Questions and answers on a minibinder for the immunity protein Tdi1

The starting design is a 71-residue minibinder, a small helical protein, set against the C-terminal domain of Tdi1, a type VI secretion system immunity protein from Chitinophaga. Every structure and every outcome described here is computed by a structure prediction model; no assay has measured any of it.

Target sequence: MEKFLTVHPEWKTYAEDIQIPAGAAVPPDMRETLQGRKVTGYNKGFVTLVNPVDYNDVLELWNLPPKQCFPFLKFAFGQLIFFHDTKFRIMDPVINVVEIIGDDDDFNYIMNDLVIDEGMLIDNLLMDLYQQTVDTLGAPELDECYAFVPALAMGGDKDINNIQRVKYKEQLIILSQL

Starting design: QSVEEIKKSRLKLKLAIELNQLKREKNLTDEEVEELKSKAFKLVDESDVDEDEIKAFLYKYAPEIIEAFNR

Computed backbone of the complex, before any changes:
């Protein structure tokens, strides 16, 4: 995680532990790196190492099998990176996609190359919009995210004046119905 | 406009995934990948291209940029 920390410095450690289920079919390096760590916010709350079992309801909203999907990164705008069925994937609720982002040997690549990539950060993960708004809106809590209101799918604009801090599950319920 | 924004954002996500895969396959530096991204993202923003056109762009330009960098 060395390159990760240069872009996403440690910000806040939560009391909750990361517990990957014992039977989870995740890569060994992912399990070794994450198991027993604290849920931790980075980059003023832009990205969080999360406990996968906390996201079963969110995964179900996106028609993902919760017992077979193991999230470990959540971004401020609600994007969730998870491992499922030999692939690393991203669920992006802002643009309503689930995409494969890597094979089962790509954990270190995802952590140290993909999620620090400037294009990915600005155009997909919306880091510049987060940086412009976090001092005003405050970092989202673990059960919160940033969202465009109205949603892009409903005709909303990708504008800092349309960003609100919302309850994550409630927002994803809305977005899943669009 | 919002449908177009979603389409462009989806193409940029695919582009970021593909360029980072090329970086890994070719041992590119961050600077090499950034140059490719700048050209490709500009293409997505300024024109109505689809995924296949983006992939053709990447395959067309990747070898030339890698060769120039290796000199």
């Amino acid at each position: 995680m060395e390159k990760f920390l240069t872009v996403h410095p440690e910000w806040k450690t939560y009391a909750e532990d990361i517990q990957i289920p014992a039977g989870a079919a995740v890569p060994p390096d992912m399990r070794e790196t994450l198991q027993g760590r604290k849920v931790t916010g980075y980059n003023k709350g832009f990205v969080t190492l999360v406990n996968p079992v906390d996201y079963n309801d969110v995964l179900e909203l996106w028609n993902l099998p919760p017992k077979q999907c193991f999230p470990f990164l959540k971004f401020a705008f609600g994007q969730l990176i998870f491992f499922h069925d030999t692939k690393f994937r991203i669920m992006d609720p802002v643009i309503n996609v689930v995409e494969i982002i890597g094979d089962d040997d790509d954990f270190n690549y995802i952590m140290n190359d993909l999620v620090i990539d400037e294009g990915m950060l600005i155009d997909n993960l919306l880091m510049d919009l987060y940086q412009q708004t976090v001092d005003t809106l405050g970092a989202p809590e673990l059960d919160e995210c940033y969202a465009f209101v109205p949603a892009l799918a409903m005709g909303g604009d990708k504008d800092i004046n349309n960003i609100q801090r919302v309850k994550y599950k409630e927002q994803l319920i809305i977005l899943s119905q669009l | 406009q919002s449908v177009e924004e979603i389409k462009k954002s989806r193409l940029k996500l695919k582009l970021a995934i593909e360029l980072n895969q090329l970086k890994r396959e070719k041992n590119l530096t961050d600077e090499e990948v950034e140059e490719l991204k700048s050209k490709a993202f500009k293409l997505v923003d300024e024109s109505d291209v689809d995924e296949d056109e983006i992939k053709a762009f990447l395959y067309k330009y990747a070898p030339e940029i890698i060769e120039a960098f290796n000199r």

In the predicted complex, the binder's first helix does most of the work. Near its start, Ser2 and Ile6 meet the target's Leu152, Ala153 and Gly155. Arg10 hydrogen-bonds through its side chain to the backbone of the target's Ile95 and Asn96. Leu13 and Ile17 sit against a patch that includes the target's Ile90, Met120 and Ile101. Lys12, Lys14, Lys23 and Arg24 pair with target acids. The second helix adds Lys37, in a salt bridge with the target's Asp117, and Phe41, beside Gly119 and Asp123. This design is the current lead.

Problem: Is binding to the target diminished in the S2N mutant?

Solution: No, predicted binding is essentially undiminished, and the current lead stays. Ser2 hydrogen-bonds to the backbone of the target's Leu152 and touches Leu152 and Gly155. Asn2 hydrogen-bonds to the backbone of Gly155 and Gly156 instead and lets go of Leu152. One polar side chain replaces another, so the exchange probably comes out even.

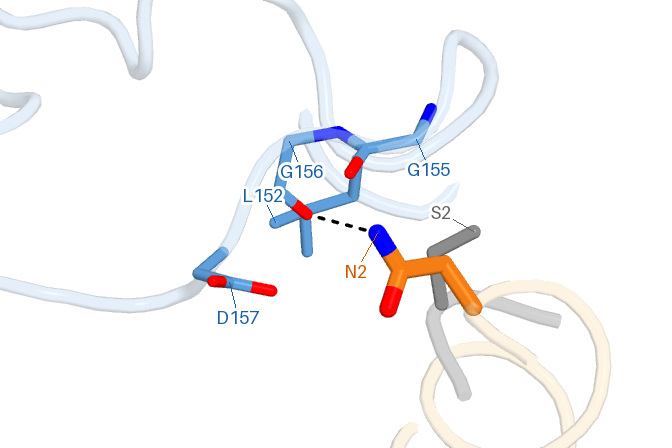
S2N with the target's Leu152, Gly155 and Gly156; old side chain gray, new one orange, target residues blue. Here and below, any dashes link polar atoms that lie close in one sampled model; the discussion ignores those that don't recur across predictions.

Problem: Does I6Y weaken the interaction between the binder and the target?

Solution: Yes, the model expects it to weaken the interaction severely, so the mutation is dropped. Ile6 rests on the target's Ile95, Leu152 and Ala153. The mutant has no reliable predicted pose, so its new contacts cannot be read. Tyrosine is bulkier and carries a polar hydroxyl, which may suit this greasy spot poorly.

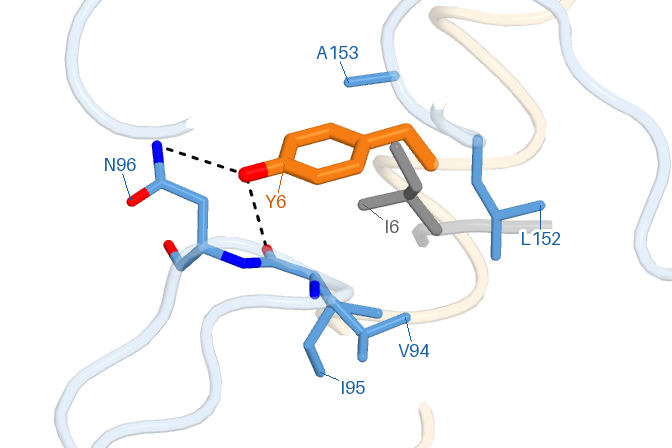
I6Y with the target's Ile95, Leu152 and Ala153.

Problem: Tell me whether R10F leaves the binder holding the target better or worse than the current lead.

Solution: Worse, by a wide predicted margin, and the lead is unchanged. Arg10 hydrogen-bonds to the backbone of the target's Ile95 and Asn96 and lies along Ile95 and Val97. Phenylalanine could still offer a greasy surface, but its side chain cannot hydrogen-bond in that way, which is a likely cost. The model does not settle on a pose for it.

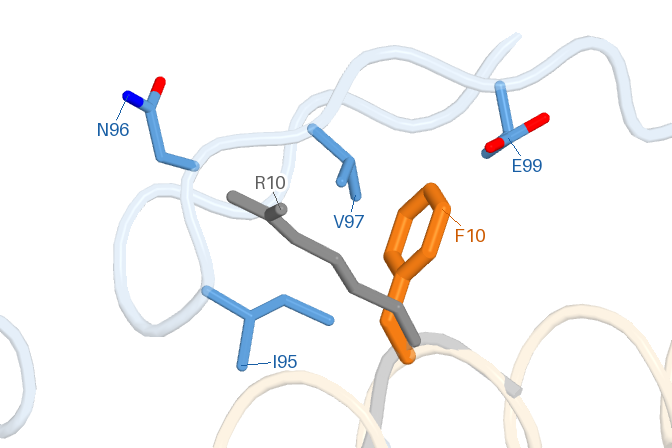
R10F laid onto the earlier design's pose, with the target's Ile95, Asn96 and Val97.

Problem: Could R10Q boost the binder's predicted affinity for the target?

Solution: No, it is predicted to reduce binding, and Arg10 stays in the lead. Glutamine can hydrogen-bond, yet it is shorter than arginine and has no charge. Perhaps it cannot both reach the backbone of the target's Ile95 and Asn96 and cover Ile95 and Val97. With no trustworthy pose, that remains a guess.

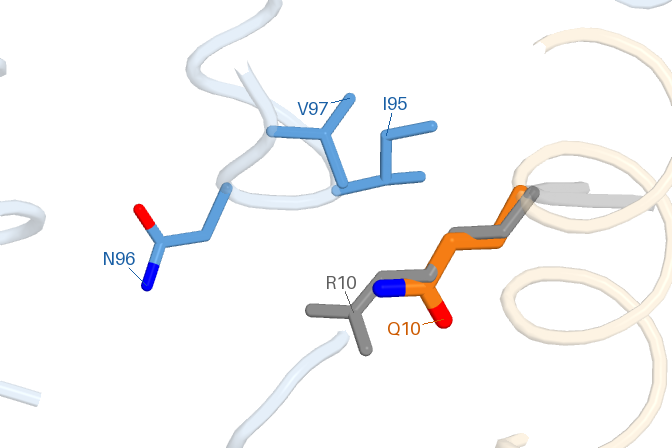
R10Q with the target's Ile95, Asn96 and Val97.

Problem: Explain how E5D + I6R + E34H changes binding to the target.

Solution: It erodes predicted binding, and none of the three mutations is kept. In the lead, Glu5 only grazes the target's Lys158, and Glu34 sits near Asp117 and Glu118, which share its negative charge. Ile6 is the one in close contact, against Ile95, Leu152 and Ala153. Placing a charged arginine there is a plausible cause, but the mutations are not tested apart and the pose is uncertain.

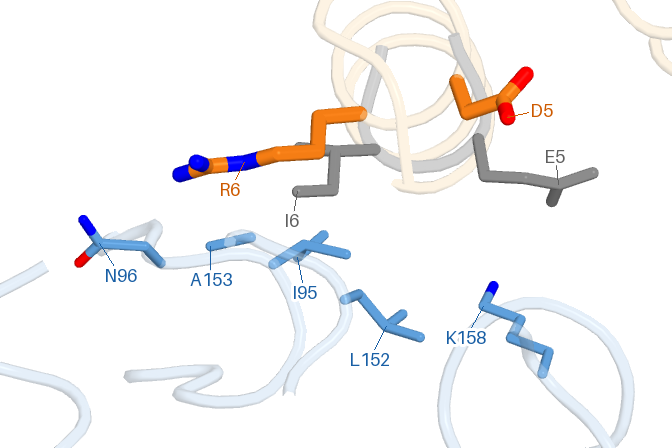
E5D and I6R with the target's Ile95, Leu152, Ala153 and Lys158.

Problem: Is binding to the target diminished in the R10Q + I17V + K37R mutant?

Solution: Yes, it is predicted to be diminished, and the lead stands. Arg10 holds the backbone of the target's Ile95 and Asn96, Ile17 touches Ile101, and Lys37 forms a salt bridge with Asp117. R10Q is also predicted to hurt on its own, so it may account for the loss here. The shares of I17V and K37R cannot be told from this mutant.

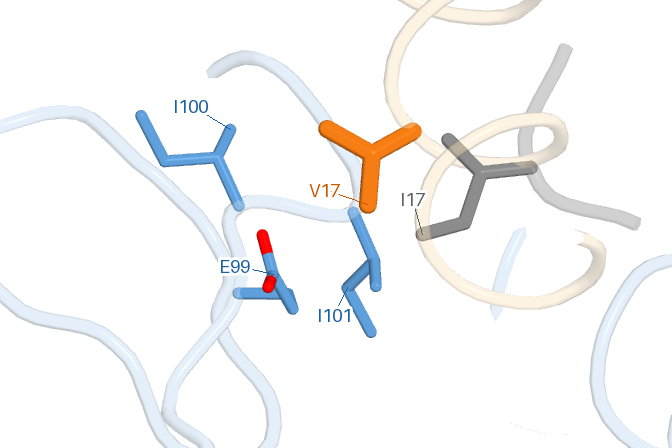
I17V with the target's Glu99, Ile100 and Ile101.

Problem: Does K37R weaken the interaction between the binder and the target?

Solution: No, the interaction is predicted to tighten by a large margin, and K37R becomes part of the new current lead. Arg37 keeps the salt bridge to the target's Asp117 and adds contact with Gly119. Elsewhere, Lys12 loses its salt bridge with Asp123 and Arg10 its contact with Val97. Keeping the positive charge probably matters, but these contacts do not explain so large a gain.

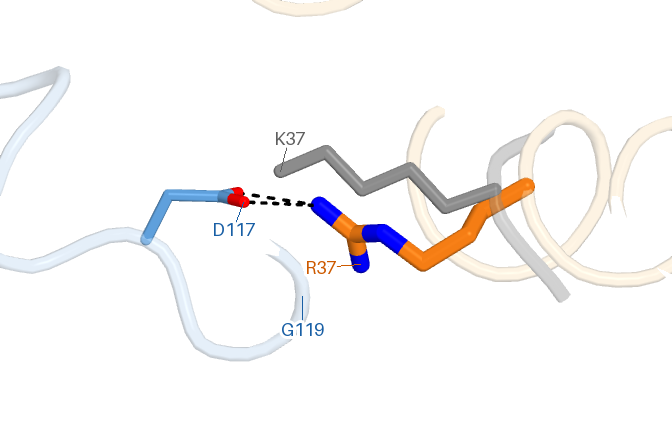
K37R with the target's Asp117 and Gly119.

Problem: Tell me whether S2V + R10Q + E35V leaves the binder holding the target better or worse than the current lead.

Solution: Much worse, by prediction, so all three mutations are set aside. Ser2 hydrogen-bonds to the backbone of the target's Leu152, Arg10 to that of Ile95 and Asn96, and Glu35 has no steady contact. Losing Arg10 is again a likely contributor, since R10Q alone scores poorly in the earlier lead. Nothing here separates out S2V or E35V.

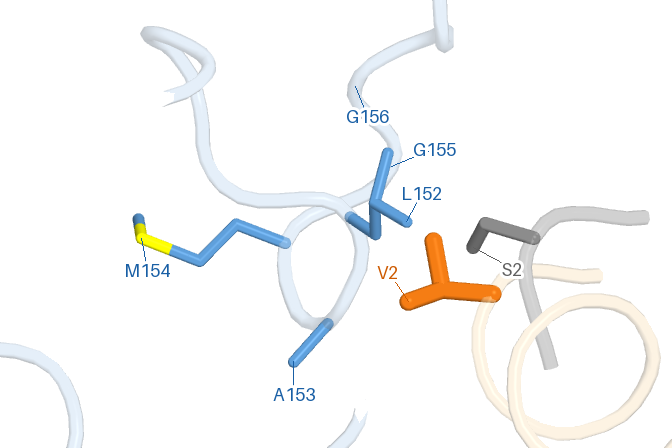
S2V laid onto the earlier design's pose, with the target's Leu152, Ala153 and Gly155.

Problem: Could I6L + R10T + K12Q boost the binder's predicted affinity for the target?

Solution: No, the model expects it to reduce binding, and the lead is kept. Leu6 still covers the target's Ile95, Leu152 and Ala153, just as Ile6 does. Thr10, however, only skims Ile95 and Val97 and loses arginine's hydrogen bonds to the backbone, while residue 12 makes only slight contact before and after. The short, uncharged threonine is therefore the likelier weak point, though the trio is not split.

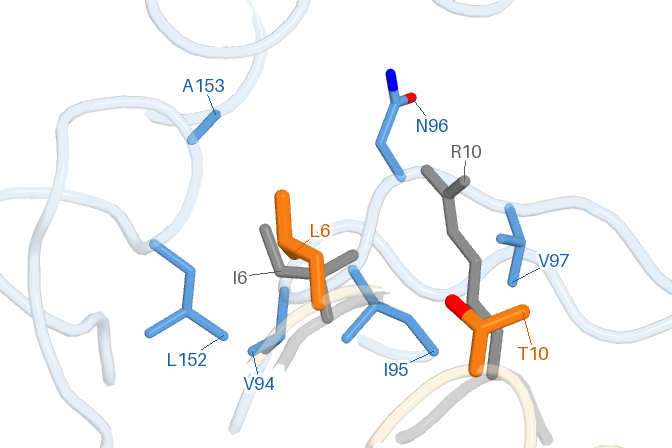
I6L and R10T with the target's Ile95, Val97, Leu152 and Ala153.

Problem: Explain how L13N + I17K + R24M changes binding to the target.

Solution: It erodes predicted binding badly, and the lead does not change. Leu13 sits on the target's Glu99, Met120 and Asn124, Ile17 on Ile101, and Arg24 pairs with Asp106. The mutant puts polar groups in two greasy positions and removes a charge that faces an acid. Any of these could hurt; the mutant cannot say which, and its pose is unclear.

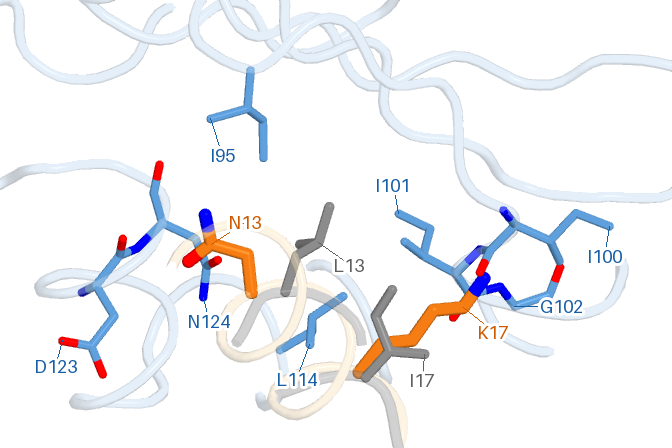
L13N and I17K laid onto the earlier design's pose, with the target's Ile101 and Asn124.

Problem: Is binding to the target diminished in the L13H mutant?

Solution: Yes, predicted binding is greatly diminished, and Leu13 remains. This time the position is tested alone. Leucine offers a purely greasy side chain to a pocket that includes the target's Met120, whereas histidine is polar and probably fits that setting poorly. The model gives no dependable view of His13 in place.

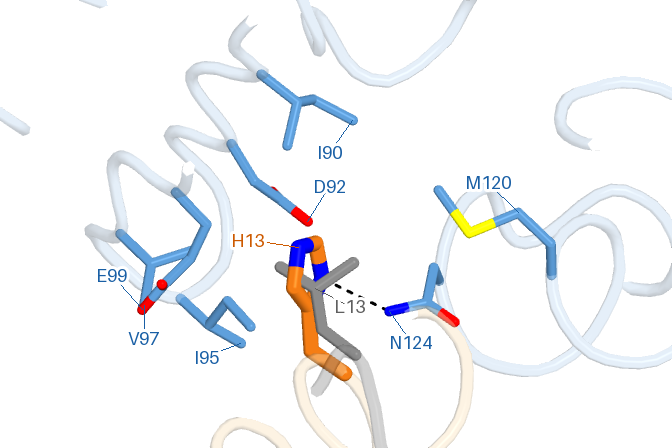
L13H with the target's Ile90, Glu99, Met120 and Asn124.

Problem: Does I6L weaken the interaction between the binder and the target?

Solution: No, the interaction is predicted to tighten, and I6L joins K37R in the new current lead. Leu6 stays on the target's Ile95 and Ala153 but gives up Leu152. Nearby, Leu13 gains Ile95, Arg10 regains Val97 and Ile17 reaches Glu99, while Arg10 loses its hydrogen bond to the backbone of Asn96. Leucine is as greasy as isoleucine but shaped differently, which may let the neighbors settle better.

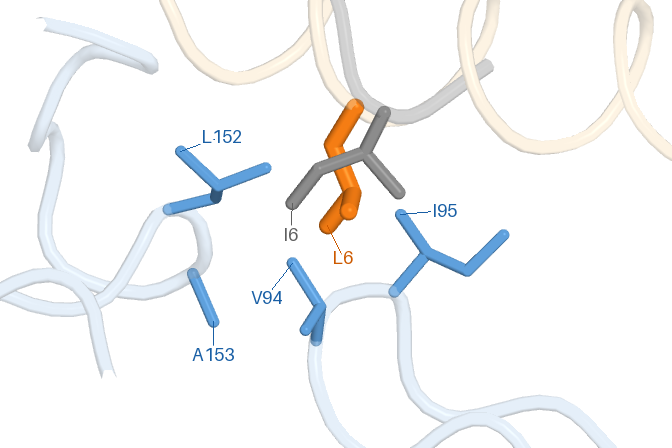
I6L with the target's Ile95, Leu152 and Ala153.

Problem: Tell me whether A16S leaves the binder holding the target better or worse than the current lead.

Solution: Neither; predicted binding looks about equal, and the lead keeps Ala16. Alanine only brushes the target's Met120 and Asn124. Ser16 sits on Met120 and hydrogen-bonds to Asn124. In the same move, a backbone hydrogen bond to Asn124 passes from Leu13 to Lys12. The small added hydroxyl seems to be tolerated without a clear net benefit.

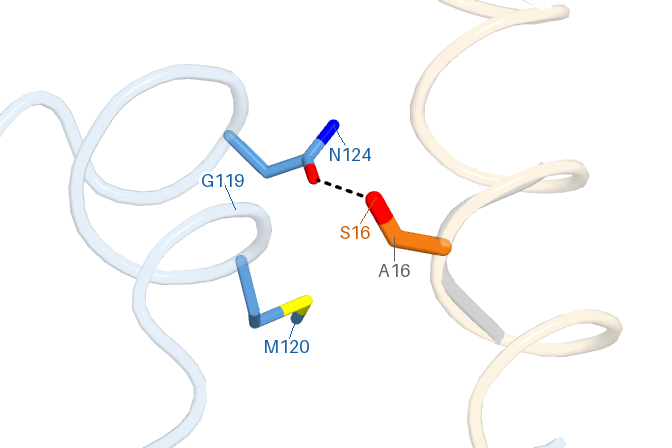
A16S with the target's Gly119, Met120 and Asn124.

Problem: Could R10Q boost the binder's predicted affinity for the target now that Leu6 and Arg37 are in place?

Solution: No, it is predicted to reduce binding sharply, and Arg10 is retained. Here arginine hydrogen-bonds to the backbone of the target's Ile95 and lies against Ile95 and Val97. As before, the shorter, neutral glutamine is probably a poor stand-in, and the new background does not rescue it. Its pose is again unresolved.

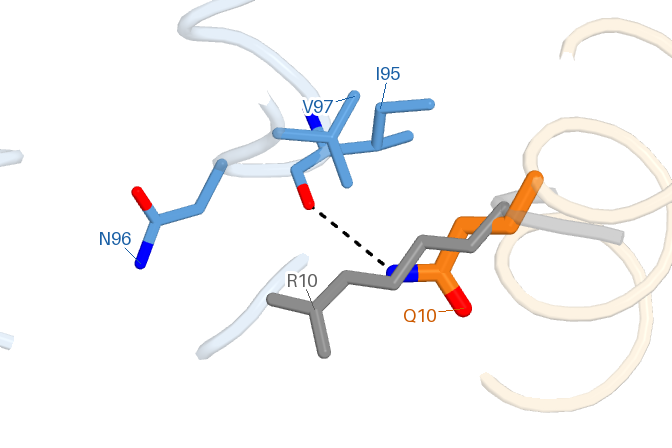
R10Q in the newer lead, with the target's Ile95, Asn96 and Val97.

Problem: Explain how S2P + S9E + A16S changes binding to the target.

Solution: It boosts predicted binding, and all three mutations enter the new current lead. Pro2 sits on the target's Gly155, which Ser2 only grazes. Glu9 turns a hydrogen bond to Lys158 into a salt bridge and also touches Ile95. Ser16 makes the same contacts as in the A16S mutant, which is level by itself. The gain therefore more likely involves Pro2, Glu9 or the combination, with opposite charges at Lys158 a reasonable part of it.

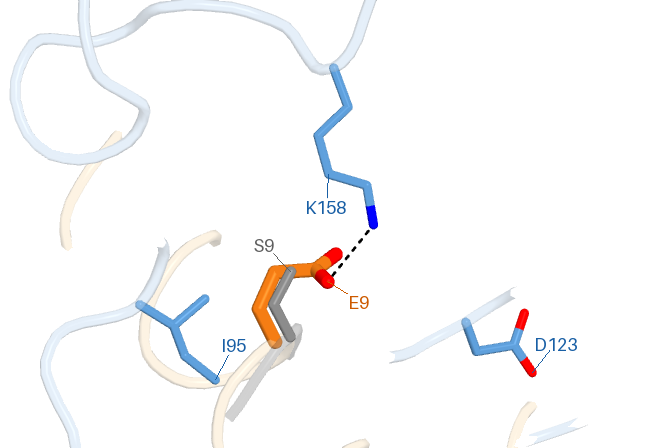
S9E with the target's Ile95, Asp123 and Lys158.

Problem: Is binding to the target diminished in the L6S + E9I + Q21A mutant?

Solution: Yes, it is predicted to be severely diminished, and the lead holds. Leu6 covers the target's Ile95 and Ala153, Glu9 pairs with Lys158, and Gln21 barely meets Ile101 and Tyr109. Serine removes greasy surface and isoleucine removes a useful charge, so both are suspects. The result does not divide the blame, and no clear pose helps.

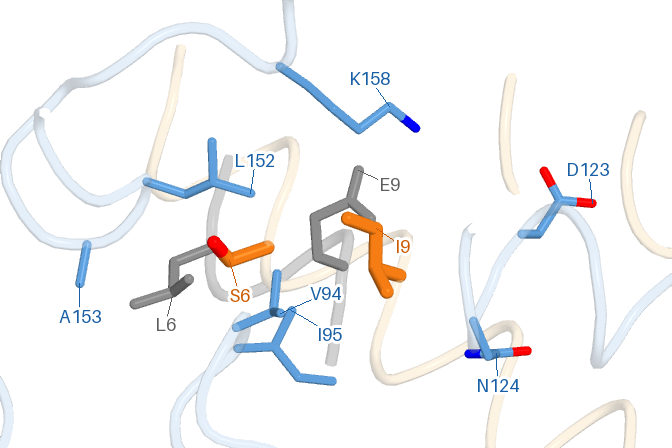
L6S and E9I with the target's Ile95, Ala153 and Lys158.

Problem: Does P2E + E9K + N20K weaken the interaction between the binder and the target?

Solution: Yes, it is predicted to weaken the interaction greatly, and the lead is unchanged. Pro2 sits on the target's Gly155, Glu9 pairs with Lys158, and Asn20 hydrogen-bonds to Asp117 while touching Tyr109 and Leu114. Lys9 would set positive against positive at Lys158, a likely part of the loss. The effects of P2E and N20K stay unresolved.

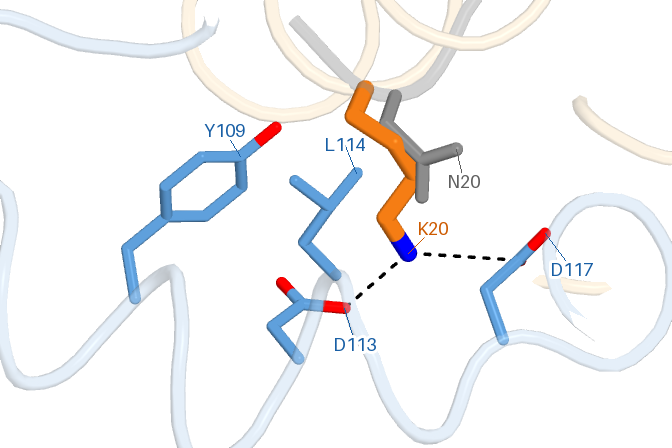
N20K with the target's Tyr109, Asp113, Leu114 and Asp117.

The last current lead is the overall best by prediction, far ahead of the starting design. It carries S2P + I6L + S9E + A16S + K37R.

Final design: QPVEELKKERLKLKLSIELNQLKREKNLTDEEVEELRSKAFKLVDESDVDEDEIKAFLYKYAPEIIEAFNR

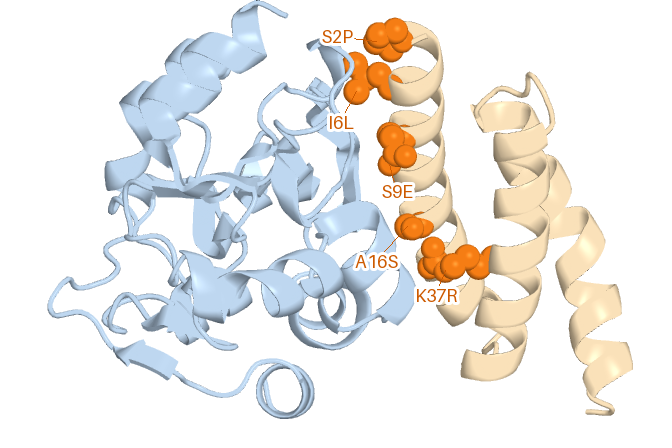
The whole final complex, target pale blue and binder pale orange, with the side chains that differ from the start as orange spheres.

What does this target want from a binder? The predictions favor a first helix with a greasy face. Position 6 needs a mid-sized greasy side chain against the target's Ile95 and Ala153, with leucine ahead of isoleucine; tyrosine fails alone, and arginine and serine appear only in losing combinations. Position 13 favors leucine near Met120, and histidine there is costly. Isoleucine at 17 looks worth keeping, though it is never tested alone.

Position 10 is the clearest demand for arginine, beside Ile95 and Val97: phenylalanine and glutamine both lose alone, and threonine loses in company. Position 37 favors arginine over lysine opposite Asp117. At position 9, a negative charge facing Lys158 appears in the best design, while isoleucine and lysine appear only in losing mutants, so the case for glutamate is good but not isolated. Position 16 accepts alanine or serine, and position 2 accepts serine or asparagine, with proline also present in the best design. The things to avoid are polar or charged groups on the greasy face, the loss of Arg10 and, more tentatively, positive charge near Lys158.